Scientist: The target is an acyltransferase family protein from Pseudomonadota, possibly just one domain of it.

Target sequence: MSLIDISADFFDASALTFESPPARQPVSNASDSGLRAGLRMSWRISRLAVHLADGCARVALIYPLVSARTQRKIKAQWSRRLLRVLGVELQAGGPLPRPGQLLVSNHISWVDVFVINAISPLGFVCKDEIRSWPVLGWLVARNETVFIRRTSRNSAAEVRNTLVSALSCGRSVMVFPEGTTTDGRSVLPFRAAMFQAAIDAGRAVKPVRLSYLDMHGELSEAALYIGDTTFWQSVCRLARAPRTVARVELLPSLPTHGHTRQHLARTTHATVSGLEAPATDHAPAEPAN

Starting binder: MDPFDYFDFDEDDIDWDDEDYLKELDRFLRDARSNGSEELIRTRSFRYYFRIYRKMYRRYKRR

Computed backbone of the complex, before any changes:
Amino acid sequence: MSLIDISADFFDASALTFESPPARQPVSNASDSGLRAGLRMSWRISRLAVHLADGCARVALIYPLVSARTQRKIKAQWSRRLLRVLGVELQAGGPLPRPGQLLVSNHISWVDVFVINAISPLGFVCKDEIRSWPVLGWLVARNETVFIRRTSRNSAAEVRNTLVSALSCGRSVMVFPEGTTTDGRSVLPFRAAMFQAAIDAGRAVKPVRLSYLDMHGELSEAALYIGDTTFWQSVCRLARAPRTVARVELLPSLPTHGHTRQHLARTTHATVSGLEAPATDHAPAEPAN
Amino acid sequence: MDPFDYFDFDEDDIDWDDEDYLKELDRFLRDARSNGSEELIRTRSFRYYFRIYRKMYRRYKRR
């Protein structure tokens, strides 16, 4: 039965109740006491502080002395160690991205950035306001970040031009075209605007599917970074969890030649969501450009 | 605050006649209601996509 054929069944969000949904209770049959979880969290946060200081030291003292290629290797190593400190096990599969590709994925957490950098270090699109943060802004600026000003009248065009330049120079950049984090249960439709940069640069799009699992193989609640969750709350939730598995599925590249930005957004969304492409003779993934 | 979010309210690149996009959006909004994720529903992005959904649905009905 087609959703279009049952238009009376279309979602009407005006009928949404904002009553609190039933509290989702953590389901755990492990012997993870509150004391054990608290000690684990304190230990991991202590290690995190040391690891952040190490990162600052590497950017301040080593980055000026080495090539960009070596800086990327340092970033990847640092990212892998960050995941270990937070109790995040990385499980990745699929073909690695090539230079100059636009990577696109669903977005669940700030951890997504480090998960990807642990596998294939690359640039990310980031809000310009972070640039002014005392330490974080300095770190982000030295790690191939593309900055956007969301309040600028020309912000989308500026971001696209910057992305085209980076991709044309052989730098891979990841975007999160949902536009926000979600809970990972379903994937918000992809905004098409950033896909134009890959078209303009003549570069392929690389879809990536991210998911976080708990120690029981179920979707992790500890990894979520949505809504009003603060960064600190997210760090604490991750640090308390006994184990989190970050699954990264690197999916086949999609050529941009002959495709509209809307087609690329729709096709990559279907691939990242794990949905079958619409019933046609066309295959969902195409060879690299 | 997520430094990697990007959201452009003023330059919407939406094909308002795209029935498949409307179907995707309807599916997402239904899933969000069914899952009861209070945090997700309160986001500016969710409310933005709900407005897009209503505009697309009204155009769809007029066809």
């Amino acid at each position: 039965m087609s959703l279009i054929d049952i238009s009376a069944d279309f979602f009407d969000a005006s009928a949404l109740t904002f009553e609190s949904p039933p509290a989702r209770q953590p389901v755990s049959n492990a012997s993870d006491s509150g004391l054990r979880a608290g000690l684990r969290m304190s230990w991991r946060i202590s290690r995190l502080a040391v690891h952040l200081a190490d990162g600052c030291a590497r950017v301040a003292l080593i980055y000026p002395l080495v090539s960009a290629r070596t800086q990327r290797k340092i970033k990847a190593q640092w990212s892998r160690r960050l995941l270990r400190v937070l109790g995040v096990e990385l499980q990745a599969g699929g073909p690695l991205p090539r230079p100059g590709q636009l990577l696109v994925s669903n977005h669940i957490s700030w951890v997504d950035v480090f998960v990807i950098n642990a596998i294939s270090p690359l640039g990310f699109v980031c809000k310009d306001e972070i640039r002014s943060w005392p330490v974080l802004g300095w770190l982000v600026a030295r790690n191939e970040t593309v900055f956007i000003r969301r309040t600028s009248r020309n912000s989308a065009a500026e971001v696209r031009n910057t992305l085209v330049s980076a991709l044309s120079c052989g730098r891979s950049v990841m975007v999160f075209p949902e536009g926000t984090t979600t809970d990972g249960r379903s994937v918000l439709p992809f905004r098409a605007a950033m896909f134009q940069a890959a078209i303009d640069a003549g570069r392929a799009v690389k879809p990536v599917r991210l998911s976080y699992l708990d120690m029981h193989g179920e979707l992790s609640e500890a990894a979520l970074y949505i809504g009003d969750t603060t960064f600190w709350q997210s760090v604490c939730r991750l640090a308390r969890a006994p184990r989190t598995v970050a699954r990264v599925e690197l999916l086949p590249s999609l050529p941009t030649h002959g495709h509209t930005r809307q087609h690329l957004a729709r096709t990559t969304h279907a691939t990242v969501s794990g949905l079958e492409a619409p019933a046609t003779d066309h295959a969902p993934a195409e060879p690299a450009n | 605050m997520d430094p990697f979010d990007y959201f452009d309210f003023d330059e919407d690149d939406i094909d308002w006649d795209d029935e498949d996009y409307l179907k995707e959006l309807d599916r997402f909004l239904r899933d969000a209601r069914s899952n009861g994720s209070e945090e997700l529903i309160r986001t500016r992005s969710f409310r933005y996509y709900f407005r897009i959904y209503r505009k697309m649905y009204r155009r769809y009905k007029r066809r």

Colleague: All structures and binding outcomes here are predicted from models of the complex, not measured.

Scientist: In the first trial, can the E39R variant out-bind the starting design?

Colleague: Yes, by a wide predicted margin, so it becomes the reference, our best design so far. The binder's Glu39 rests against target Ile226. Arginine keeps that contact and adds a hydrogen bond to target Thr229. Its longer reach and ability to donate hydrogen bonds may outweigh the like charge of target Arg237 nearby.

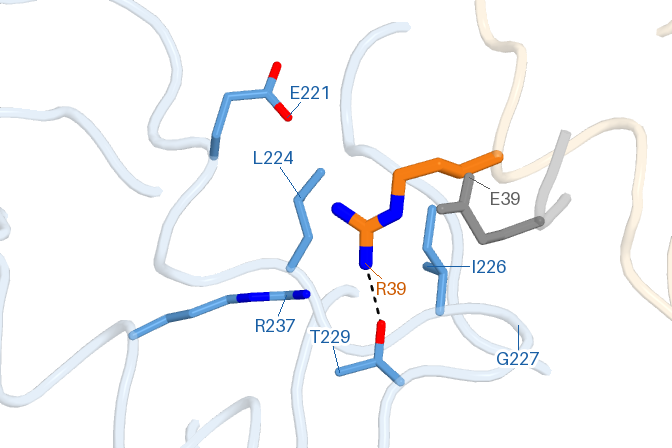
E39R near target Ile226, Thr229 and Arg237, with the old side chain gray, the new one orange and target residues blue. In every panel, a dashed line is a polar contact in that particular model; the description keeps to bonds found in a majority of the models.

Scientist: Where does L22S/R47M stand relative to the reference?

Colleague: Far behind in the predictions. The binder's Leu22, in its second helix, has no lasting target contact, and Arg47, in its fourth, only grazes target Phe18. The variant has no reliable pose. Those sparse contacts don't explain the loss, and neither replacement can be blamed alone.

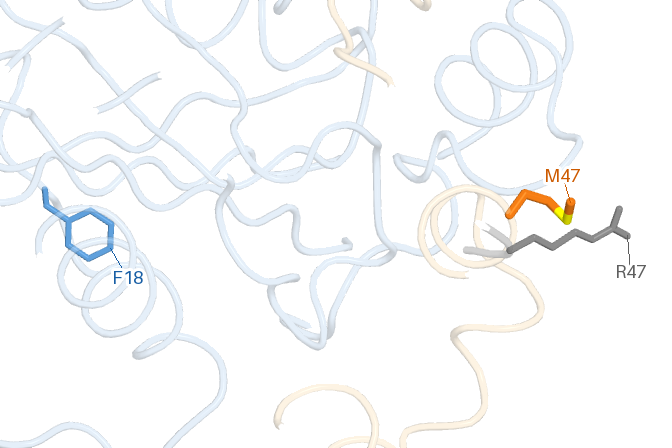
R47M beside target Phe18.

Scientist: How would you rate D5S/Y6L?

Colleague: Very harmful to predicted binding. In the binder's opening loop, Asp5 hydrogen-bonds to target Thr180. Binder Tyr6 lies against target Val125, Lys127, Ile148 and Val175, and bonds to the backbone of Phe176 and Gly179. The variant finds no convincing pose. Leucine lacks tyrosine's ring and hydroxyl, which could matter, but the serine may contribute too.

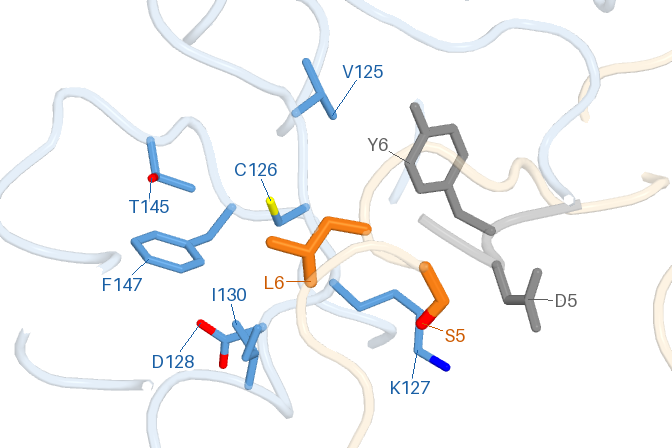
D5S/Y6L laid onto the earlier pose, near target Val125, Cys126, Lys127 and Ile130.

Scientist: Hypothetically, would D10F make binding worse or better?

Colleague: Better, as modelled, and it joins E39R in the reference. Asp10, in the binder's first helix, forms a salt bridge with target Arg191. Phenylalanine gives that up, bonds to Arg191 through its backbone, and covers target Ala156, Val159, Ala193 and Met194. Binder Phe9 moves off that patch toward target Lys127 and Arg149. Burying this nonpolar surface seems to be worth more than the charge pair.

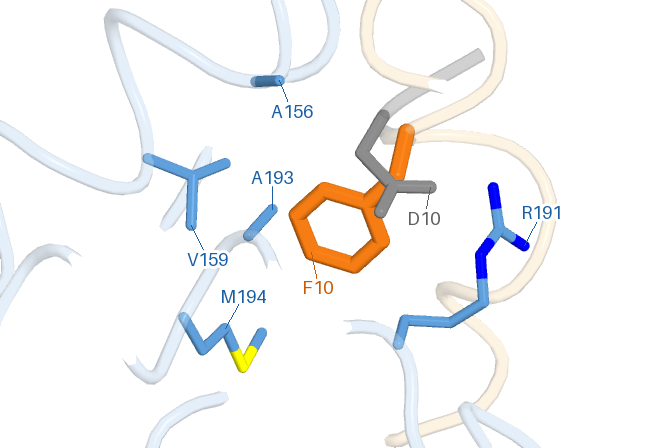
D10F among target Ala156, Val159, Arg191, Ala193 and Met194.

Scientist: What is the expected affinity change for D26R?

Colleague: None to speak of is predicted, so the reference stands. Asp26, in the binder's second helix, touches target Leu3, while arginine finds no steady partner. Binder Leu22 and Tyr60 also let go of Leu3, suggesting that these contacts contribute little.

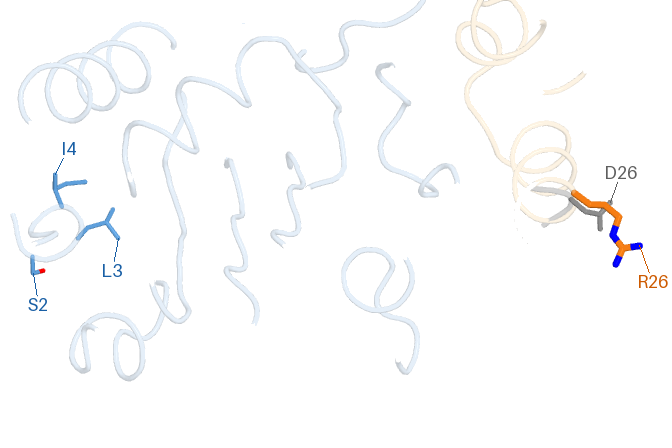
D26R near target Ser2, Leu3 and Ile4.

Scientist: Would D5E bind better or worse than the reference?

Colleague: Neither; it is predicted to be about the same, and we keep Asp5. The longer glutamate loses the hydrogen bond and packing with target Thr180 but retains the backbone bond to target Lys127. The Thr180 bond therefore looks dispensable, at least while the side chain stays acidic.

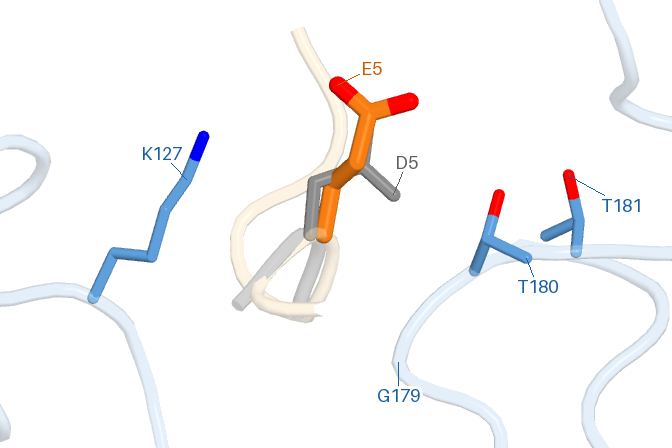
D5E near target Lys127, Gly179 and Thr180.

Scientist: Can D13I out-bind the reference?

Colleague: No, its predicted binding falls far short. Asp13, in the binder's first helix, touches target Ala156 and Ala193 and forms a salt bridge with target Arg261. Isoleucine keeps only Ala193. Binder Asp8 and Asp12 also lose their bonds to target Arg150 and Ser155. The aspartate's charge pair may help seat this whole stretch.

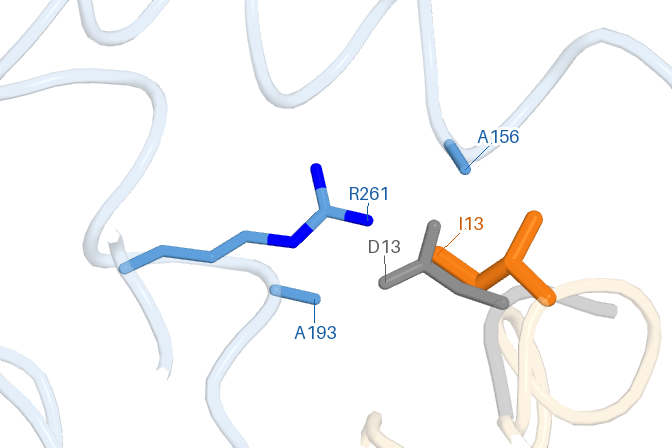
D13I near target Ala156, Ala193 and Arg261.

Scientist: Where does P3K stand against the reference?

Colleague: A long way behind, by prediction. The binder's Pro3 nestles against target Cys126 and Ile130 and makes a backbone bond with Lys127. With lysine the pose shifts, and the residue bonds to the backbone of target Tyr225 and Gly227 instead. Binder Asp2 loses its bond to target His107. Proline's compact, rigid ring probably holds the loop in register.

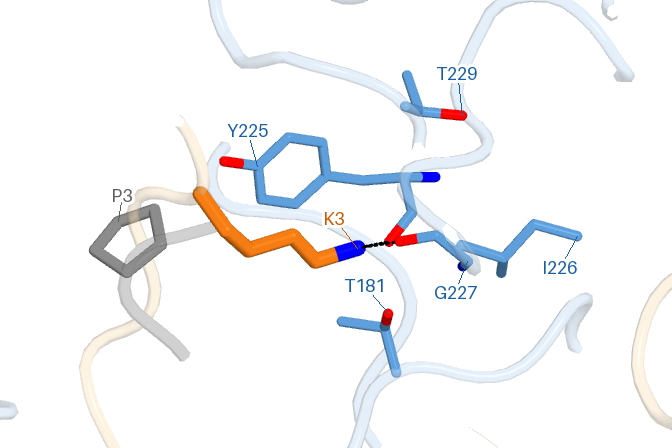
P3K near target Tyr225, Ile226 and Gly227, with the old binder laid onto the new pose.

Scientist: How do you rate F9D/N35S?

Colleague: Most likely very harmful, according to the models. Binder Phe9 lies across target Lys127, Ile148, Arg149 and Arg150, whereas aspartate keeps only Arg150, adding a salt bridge. Binder Asn35 bonds through its backbone to target Arg185, while serine makes no lasting contact. The pose also moves. Losing the ring's broad packing is a plausible cause, but the two replacements can't be separated.

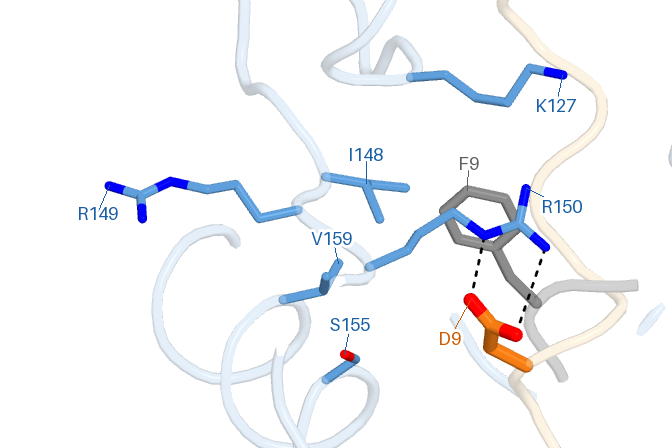
F9D near target Lys127, Ile148, Arg149 and Arg150.

Scientist: Would F50D, hypothetically, make binding worse or better?

Colleague: Worse, in the prediction. Phe50, in the binder's fourth helix, sits against target Ile6, Ser7 and Phe11. Aspartate holds none of them, and the pose shifts. This largely nonpolar surface presumably offers a charged group nothing to make up for the water it would shed.

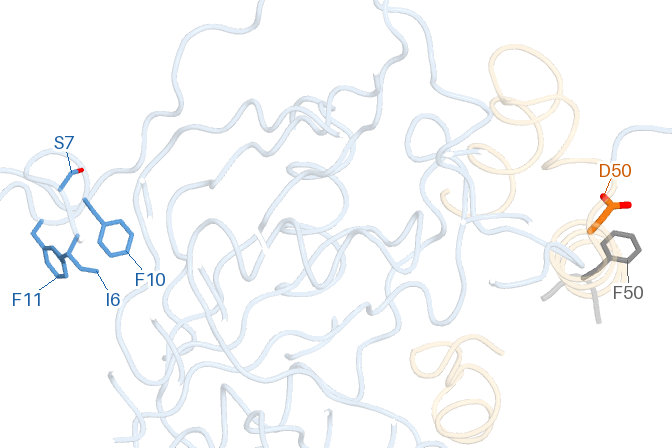
F50D near target Ile6, Ser7, Phe10 and Phe11.

Scientist: What affinity change is expected for D13G?

Colleague: A large predicted decrease. Glycine only brushes target Ala156 and Ala193 and cannot pair with target Arg261. Binder Asp15 takes over that salt bridge without rescuing the design. Since both isoleucine and glycine fare badly, a short acidic side chain at this exact position seems important. Glycine may also loosen the helix.

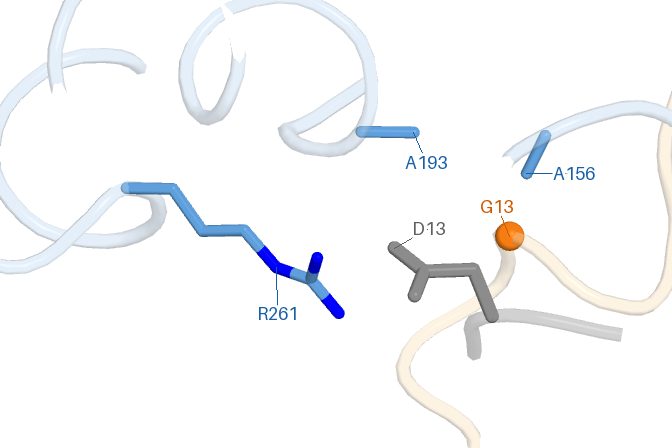
D13G near target Ala156, Ala193 and Arg261.

Scientist: Would F7Y/F50L bind better or worse than the reference?

Colleague: Better, as predicted, and both replacements enter the reference. Binder Tyr7 keeps the backbone bonds that phenylalanine makes with target Gly179 and Arg191, and also touches Thr180. Binder Leu50 keeps target Ser7 and Phe11 and trades Ile6 for the target's Phe10. Unlike aspartate, leucine preserves a nonpolar contact there. Either replacement, or both, could account for the gain.

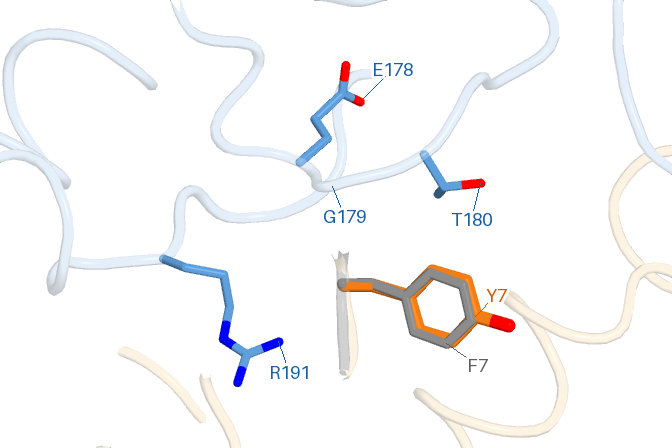
F7Y near target Glu178, Gly179, Thr180 and Arg191.

Scientist: Can Y7R out-bind that reference?

Colleague: No, the prediction is a tie, so Tyr7 stays. Arginine loses the contact with target Thr180 but keeps the backbone bonds to target Gly179 and Arg191. This loop position appears to work mainly through its main chain, leaving latitude in the side chain.

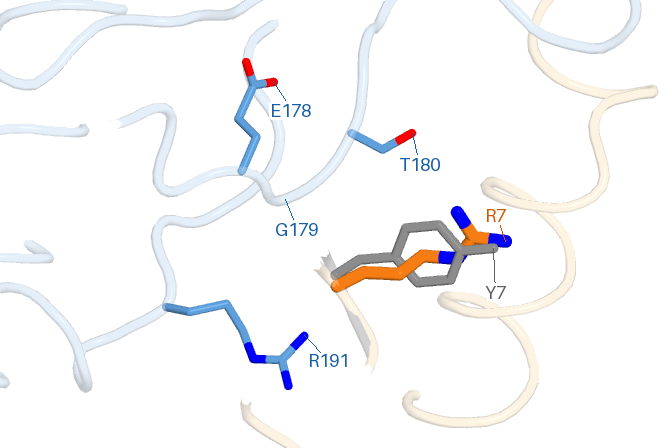
Y7R near target Glu178, Gly179, Thr180 and Arg191.

Scientist: Where does Y6E stand relative to the reference?

Colleague: Far behind in predicted binding. Binder Tyr6 fits among target Val125, Lys127, Ile148 and Met194 and bonds to the backbone of Phe176. Glutamate retains only the backbone bond with target Gly179, and the pose shifts. The pocket apparently suits a ring with a polar tip. That also fits the D5S/Y6L result, though it doesn't prove leucine was the cause.

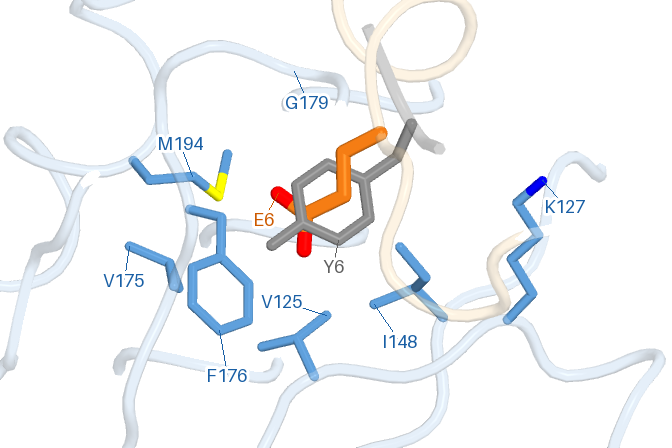
Y6E among target Val125, Lys127, Ile148, Phe176, Gly179 and Met194.

Scientist: Which design is best overall?

Colleague: The one carrying F7Y/D10F/E39R/F50L. It is predicted to bind far better than the start, and its interface is modelled with confidence.

Final binder: MDPFDYYDFFEDDIDWDDEDYLKELDRFLRDARSNGSERLIRTRSFRYYLRIYRKMYRRYKRR

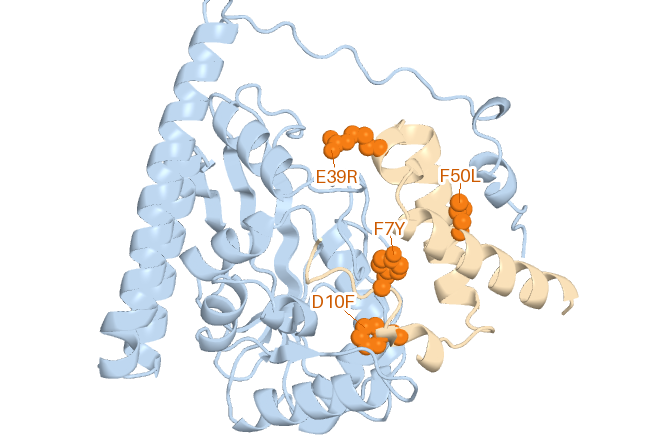
The whole final complex, with the target pale blue, the binder pale orange and side chains that differ from the start as orange spheres.

Scientist: What does this target want from a binder?

Colleague: The predictions favor a closely fitted opening loop and first helix. In the binder, that means rigid Pro3 against target Cys126 and Ile130, and aromatic Tyr6 in the pocket by target Val125 and Ile148. Binder position 10 favors phenylalanine over the target's nonpolar patch at Ala156, Val159, Ala193 and Met194, while position 13 favors aspartate facing target Arg261. Binder Phe9 looks worth keeping, though it is only replaced as part of a pair.

Further along the binder, they favor Arg39 reaching target Thr229, and a hydrophobic residue at position 50 against target Phe11. Binder positions 5, 7 and 26 tolerate the single replacements tried.

The predictions argue against acidic side chains at binder positions 6, 10 and 50, lysine in place of Pro3, and removing the acid at 13. A salt bridge is not automatically the best choice: the models favor trading one for nonpolar packing at position 10, yet keeping one just a helical turn away.